Student: The target is the hemerythrin-like domain-containing protein from Carbonactinospora thermoautotrophica.

Target sequence: MTRRPETLTSLLCAYHRDLGWLFGALGQIDHPEREERLVGKLVLEMLRHFMIEERYLHPIVTQAFRDGVTRVREERVERDHAEEAMRMLERVDLSDQRAEELLHALGQGFERHVEFQEEELFPALERTLSPNQLAALARAAAQTREPGASHSHPMAPGGKSDLLTPREGLVDRIHQALWQQWAAR

Starting minibinder: MSKYLKAIDDLFDKVEKAENIDKESFREAIKYALKAIESDDDEEYDYYFNKLSKVLNRYGIKIEPIR

Predicted structure:
Amino acid sequence: MTRRPETLTSLLCAYHRDLGWLFGALGQIDHPEREERLVGKLVLEMLRHFMIEERYLHPIVTQAFRDGVTRVREERVERDHAEEAMRMLERVDLSDQRAEELLHALGQGFERHVEFQEEELFPALERTLSPNQLAALARAAAQTREPGASHSHPMAPGGKSDLLTPREGLVDRIHQALWQQWAAR
Amino acid sequence: MSKYLKAIDDLFDKVEKAENIDKESFREAIKYALKAIESDDDEEYDYYFNKLSKVLNRYGIKIEPIR
Repeated sequence: MTRRPETLTSLLCAYHRDLGWLFGALGQIDHPEREERLVGKLVLEMLRHFMIEERYLHPIVTQAFRDGVTRVREERVERDHAEEAMRMLERVDLSDQRAEELLHALGQGFERHVEFQEEELFPALERTLSPNQLAALARAAAQTREPGASHSHPMAPGGKSDLLTPREGLVDRIHQALWQQWAAR
Repeated sequence: MSKYLKAIDDLFDKVEKAENIDKESFREAIKYALKAIESDDDEEYDYYFNKLSKVLNRYGIKIEPIR
């Protein structure tokens, strides 16, 4: 990311472009080792994106619109589907036809997610919230994307066992790790 | 699970099972593991892998490069 976006909606649009690039790159890879790294990065960035939305987007959608609770529920359903597809993906080899099918389904779901947010949800938010409110949210969300800027905090959860309670699979471990990095700020 | 994803899962497992790791070192290890996952090339990956390895070596844990 070459420059911090000015508003929460522009920050999320920039994230959508980054994720779109990853999906496009995966469609053109002839190098298995590079493909494996890109899939790992895609999973991490998708989960970070979902965390930013849950922490900073969904609360303002709930507050700003009469049907905000319903809109957030629909977003969470789409997220849950994407997360399940990623859990399935981690259990197959990338040379397997099932991996190609899962990546394709993820890409299609991502495109629908982006289309709805950028054509309907974000314009509605921009009519409802001031630019200053959206800029403040973007600053908070940008710190979430940069976990190395966090400091140790006395009120952070204790040792490793409580924060990384056993979960099945890499997707769940990354999810919990992102949560812990955010909480430690 | 692909070879790369399996290796990353094993890294998280070793961090989770580290005994007597202090809170700051634990957060550093998690941070470097996440940065290695998001790396764009082998040089960036090796940089964060080496940082992760140094943190874990303090606690007697050896990790092997994914490459």

All structures and binding outcomes here are computed predictions, with nothing measured.

The first round makes the binder edit S39A. What happens?

Tutor: Predicted affinity is about the same. The binder's loop residue Ser39 only grazes the target's Lys41, and alanine only grazes the target's Arg37, so the hydroxyl seems to contribute little. The starting design remains the running best.

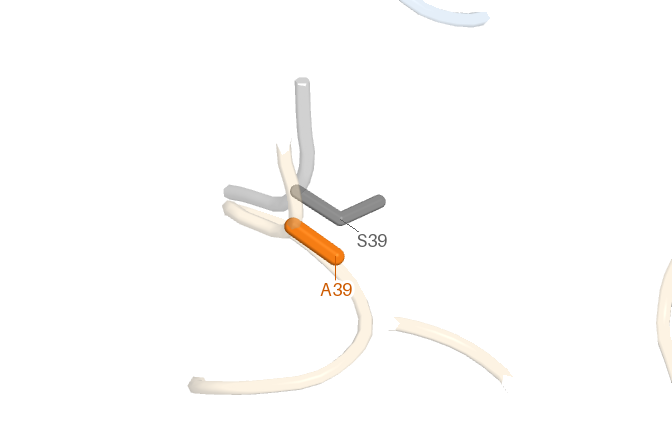
S39A, with no target residue close enough to draw; close-ups show old side chains in gray, new ones in orange and target residues in blue. Dashes in these pictures mark polar contacts in a single prediction; only those that persist from model to model count as bonds in the text.

Student: What about Y45E, in the binder's third helix?

Tutor: Predicted affinity is much lower, so the edit is dropped. Tyr45 has no steady target contact, and the variant cannot be placed confidently on the target. The contacts do not explain this loss.

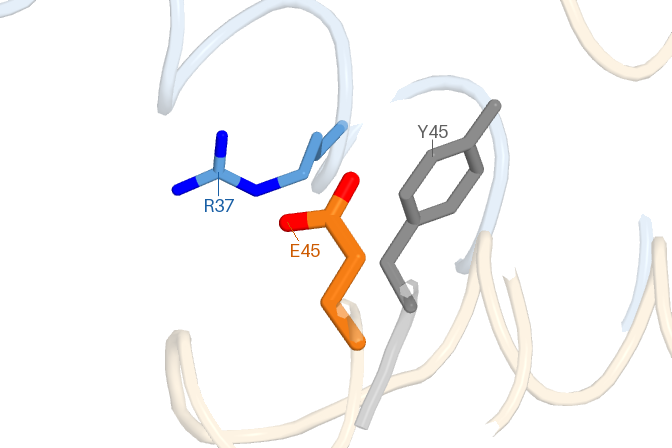
Y45E with the target's Arg37.

Student: And A18L, in the loop after the first helix?

Tutor: It lowers predicted affinity and is set aside. Ala18 makes no lasting contact, and with leucine the binding pose is uncertain. The extra bulk may disturb the loop, but that is a guess.

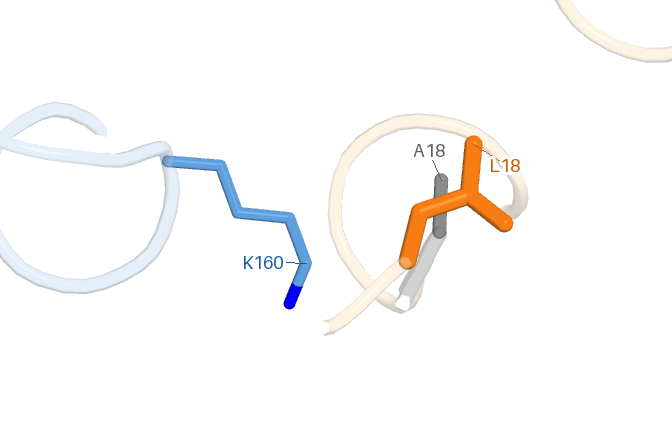
A18L with the target's Lys160.

Student: How does D9F fare in the first helix?

Tutor: Predicted affinity is lower, and Asp9 stays. It lies against the target's Leu170 and Arg173, forming a salt bridge and a backbone hydrogen bond with the arginine. Phenylalanine cannot supply the negative charge, which plausibly explains why no reliable pose emerges.

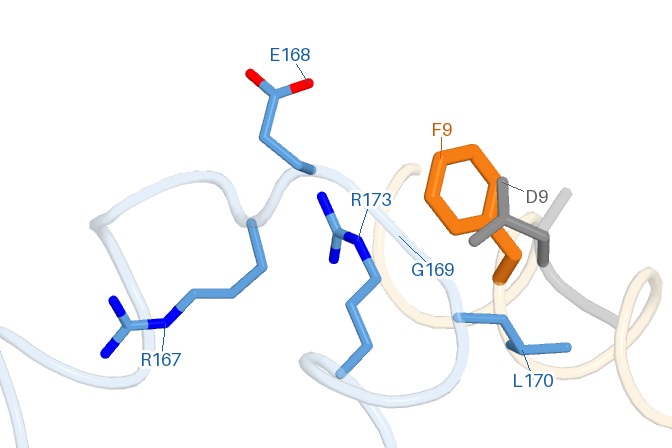
D9F with the target's Arg167, Glu168, Gly169, Leu170 and Arg173.

Student: One helical turn along, what does F12H do?

Tutor: Predicted affinity falls sharply, so it is discarded. The binder's Phe12 rests on the target's Leu170, Arg173, Ile174 and Ala177, a largely nonpolar patch. Histidine gives no dependable pose, probably because its smaller, polar ring covers that surface poorly.

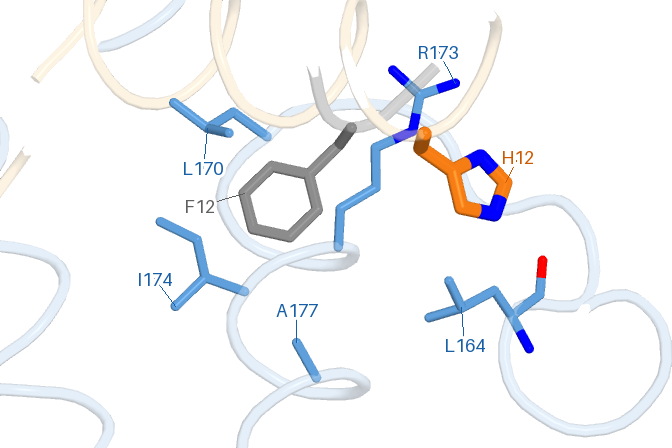
F12H with the target's Leu164, Leu170, Arg173, Ile174 and Ala177.

Student: The next round combines Y4F and I37H.

Tutor: The pair has much lower predicted affinity and is not kept. Tyr4, in the binder's first helix, touches the target's Glu36 and Arg37, with a backbone hydrogen bond to Glu36. Ile37, in the second helix, sits against the target's Leu44 and Ile174. The variant's placement is unreliable. A polar ring between those greasy residues is a likely problem, though this round cannot separate the edits.

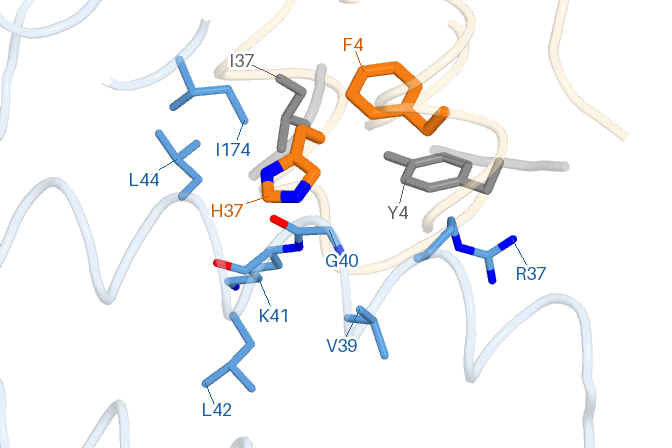
Y4F and I37H with target residues including Arg37, Gly40, Lys41, Leu44 and Ile174.

Student: What comes of A36V, in the second helix?

Tutor: Predicted affinity is much higher, making this the running best. Neither alanine nor valine has a steady target contact, so the contacts offer no explanation. Valine might fill space within the binder and steady the helix that carries its neighbour Ile37.

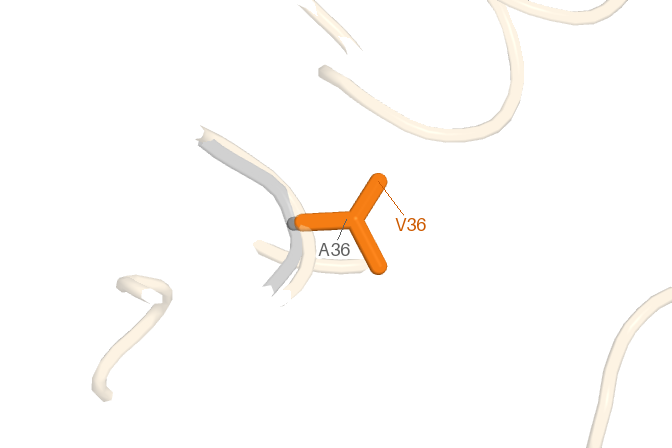
A36V, with no target residue near enough to draw.

Student: With Val36 in place, what about K31D?

Tutor: There is little change in predicted affinity, and Lys31 stays. This second-helix lysine touches the target's Pro147, whereas aspartate hydrogen-bonds to the target's Gln181. The binder's Leu34 also gains contact with Gln181, but its Arg27 loses a hydrogen bond there, and its Phe12 loses contact with the target's Leu170 and Ile174. Gains and losses appear to cancel.

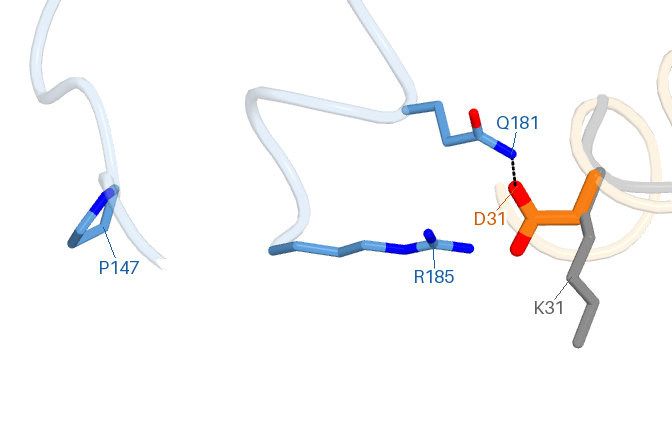
K31D with the target's Pro147, Gln181 and Arg185.

Student: And D9H together with I30V?

Tutor: Predicted affinity is lower, so neither is adopted. His9 still touches the target's Leu170 and Arg173, adds Gly169, and hydrogen-bonds to the backbone of Glu168 instead of Leu170. However, the salt bridge to Arg173 disappears, and the binder's Asp13 and Glu16 stop packing against that arginine. In the second helix, Val30 keeps isoleucine's contacts with the target's Ala177 and Gln181. That points toward position 9 without isolating it.

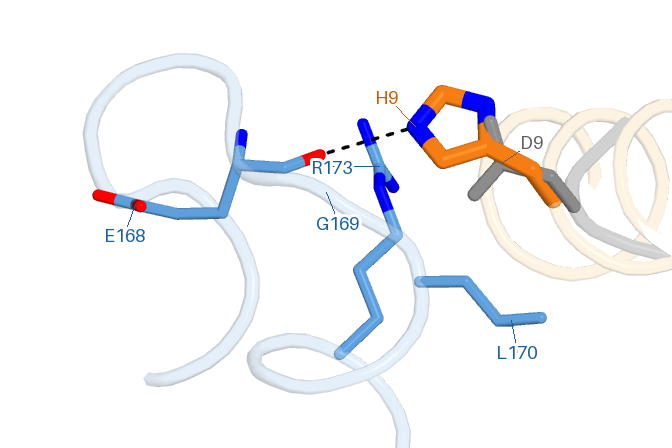
D9H with the target's Glu168, Gly169, Leu170 and Arg173.

Student: What if D9V is paired with I37K?

Tutor: Predicted affinity drops a long way, and the running best stands. Valine removes the binder's charge partner at position 9 for the target's Arg173. Lysine puts a charge where Ile37 meets the target's Gly40, Leu44 and Ile174, close to its positive Lys41. Either could account for the lack of a trustworthy pose.

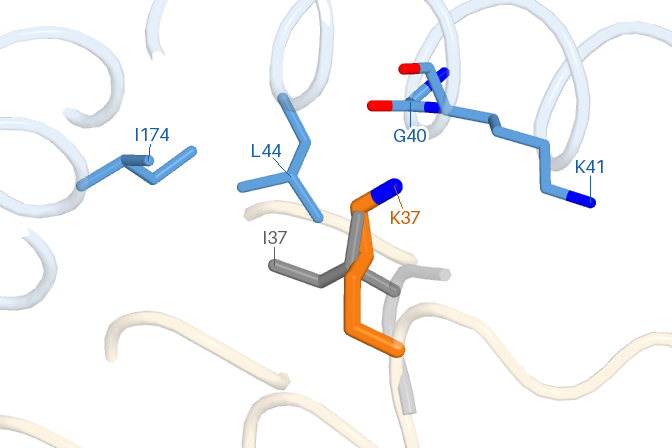
I37K with the target's Gly40, Lys41, Leu44 and Ile174.

Student: How about F12W with D13A, both in the first helix?

Tutor: Much lower predicted affinity rules this pair out. Tryptophan may be too large for Phe12's place among the target's Leu170, Ile174 and Ala177, while alanine gives up Asp13's salt bridge to the target's Arg173. The pose is uncertain, and the blame cannot be divided.

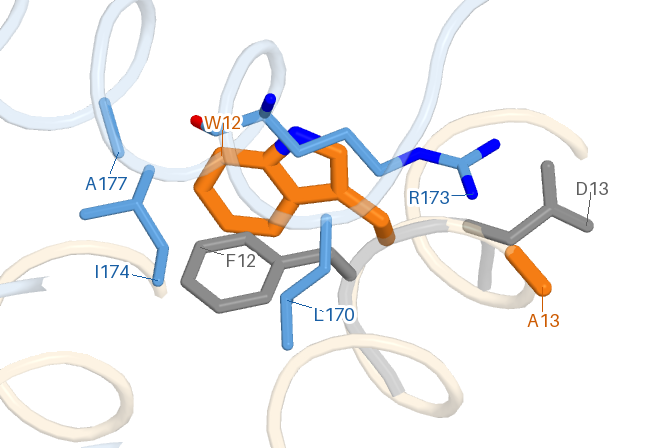
F12W and D13A with the target's Leu170, Arg173, Ile174 and Ala177.

Student: Now V15I, in the first helix, comes with Y45E.

Tutor: Predicted affinity is higher, and both join Val36 in the running best. Position 15 has no steady target contact before or after. Glu45, unlike the tyrosine, forms a salt bridge with the target's Arg37. Meanwhile, the binder's Asp9 loses its hydrogen bond to the target's Leu170 backbone, and Phe12 loses contact with the target's Ala177. The new bridge may help, but Y45E alone lowered predicted affinity greatly in the starting design. Its effect may depend on Val36 or Ile15, or Ile15 may supply the gain.

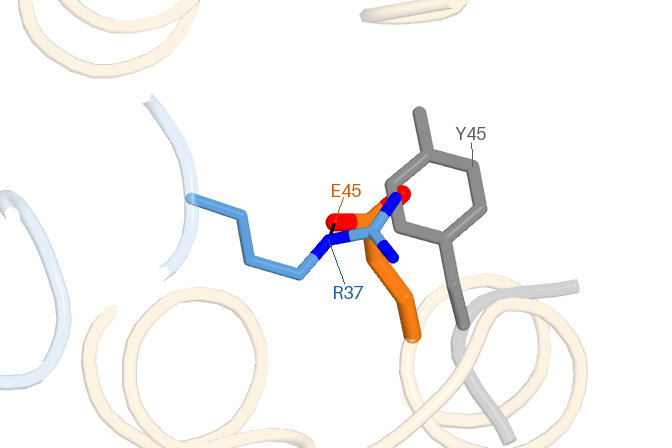
Y45E with the target's Arg37.

Student: On that design, what does D9E do?

Tutor: Predicted affinity is far lower, so aspartate is retained. Asp9 touches the target's Leu170 and pairs with its Arg173. Glutamate has the same charge and one more methylene, yet yields no convincing pose. I infer that this site needs the short reach as well as the charge.

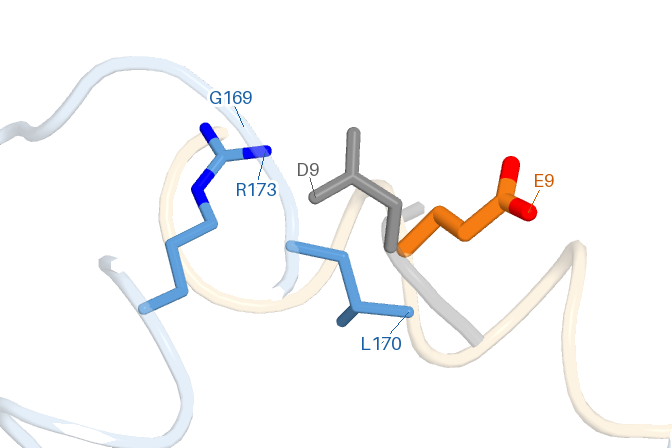
D9E with the target's Gly169, Leu170 and Arg173.

Student: What about L5E plus F26Y?

Tutor: Together they give much lower predicted affinity and are dropped. The binder's Leu5, in the first helix, leans on the target's Leu170, and its Phe26, in the second, on the target's Leu163 and Leu164. Both edits bring polar groups to leucine surfaces, so either might be why the variant has no well-defined placement.

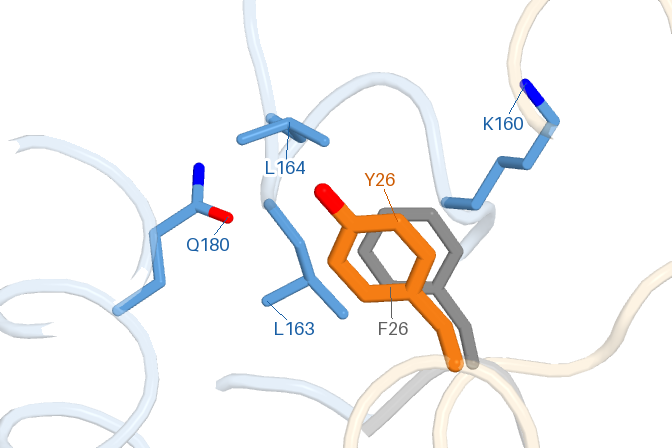
F26Y with the target's Lys160, Leu163, Leu164 and Gln180.

Student: How does S39A do on the present running best?

Tutor: Predicted affinity is again essentially unchanged, and Ser39 stays. Serine and alanine both just brush the target's Lys41, consistent with a peripheral position.

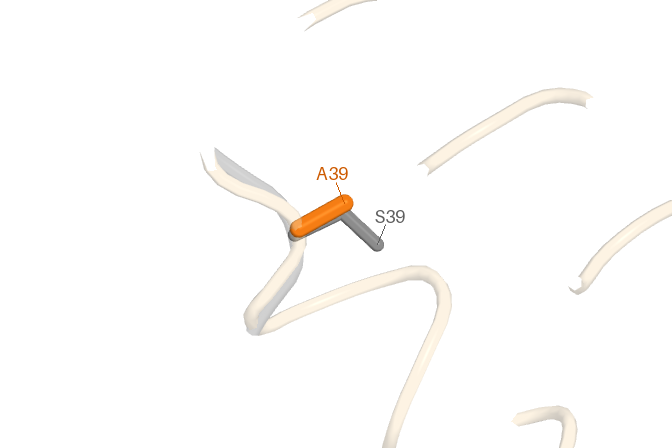
S39A, with no target residue within drawing range.

Student: And I37G with D40E?

Tutor: Predicted affinity is far lower, and neither carries forward. Glycine removes the side chain that meets the target's Gly40, Leu44 and Ile174, and may loosen the helix. Glutamate lengthens the binder's loop residue Asp40, which pairs with the target's Lys41. No reliable pose remains. Losing Ile37 is a plausible cause, though it is never edited alone.

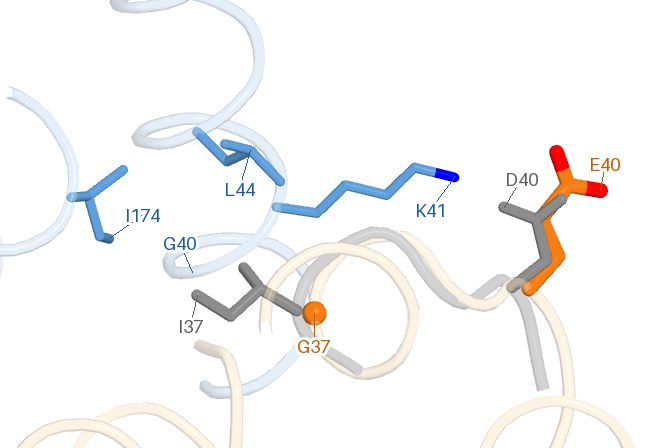
I37G and D40E with the target's Gly40, Lys41, Leu44 and Ile174.

Student: What happens with Y4F and I66L?

Tutor: Predicted affinity is higher, so this becomes the running best. Phe4 keeps tyrosine's contacts with the target's Glu36 and Arg37, including the backbone hydrogen bond, so the hydroxyl looks dispensable. In the binder's tail, Leu66 grazes that arginine, whereas Ile66 had no steady contact. The binder's Phe12 regains the target's Ala177, while its Asp42 loses a salt bridge to the target's Arg37. Neither edit can take sole credit, but tolerance of Phe4 here suggests I37H caused the earlier pair's loss.

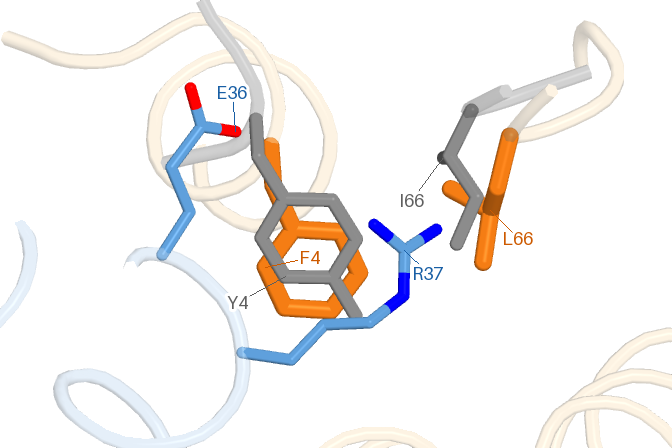
Y4F and I66L with the target's Glu36 and Arg37.

Student: Which design is best overall?

Tutor: This one, carrying Y4F, V15I, A36V, Y45E and I66L. Its predicted affinity is much higher than the starting design's, and its modelled interface is confident.

Final minibinder: MSKFLKAIDDLFDKIEKAENIDKESFREAIKYALKVIESDDDEEEDYYFNKLSKVLNRYGIKIEPLR

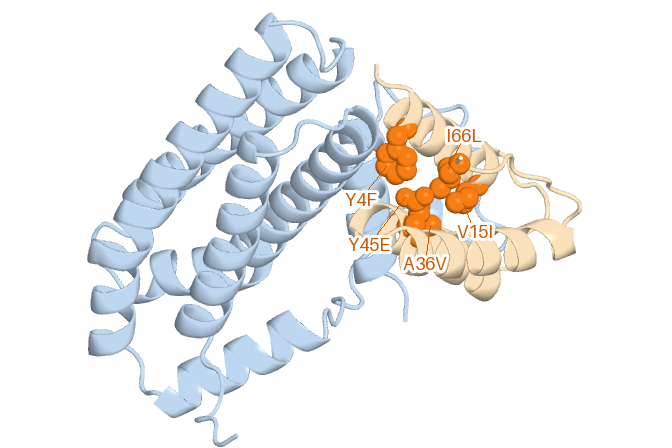
The whole final complex, with the target pale blue, the binder pale orange and side chains that differ from the start as orange spheres.

Student: So what does this target want from a binder?

Tutor: The predictions favor a nonpolar centre bordered by acidic side chains. The binder's Leu5, Ile8, Phe12, Ile30, Leu34 and Ile37 cover the target's Leu44, Leu170, Ile174 and Ala177, while Phe4 lays a ring against the target's Glu36 and Arg37.

Around that centre, the binder's Asp9, Asp13 and Glu16 pair with the target's Arg173. Its Glu38, Asp40 and Glu45 meet the target's Arg48, Lys41 and Arg37 respectively, although Glu45 is favored only in a design that also has Val36 and Ile15. Valine at binder position 36 gives the clearest single predicted gain without any steady target contact.

The predictions argue against replacing Asp9, even with glutamate, and against histidine at position 12. With less certainty, because the edits are paired, they also disfavor tryptophan at 12, polar groups at 5 or 26, and a polar, charged or missing side chain at 37.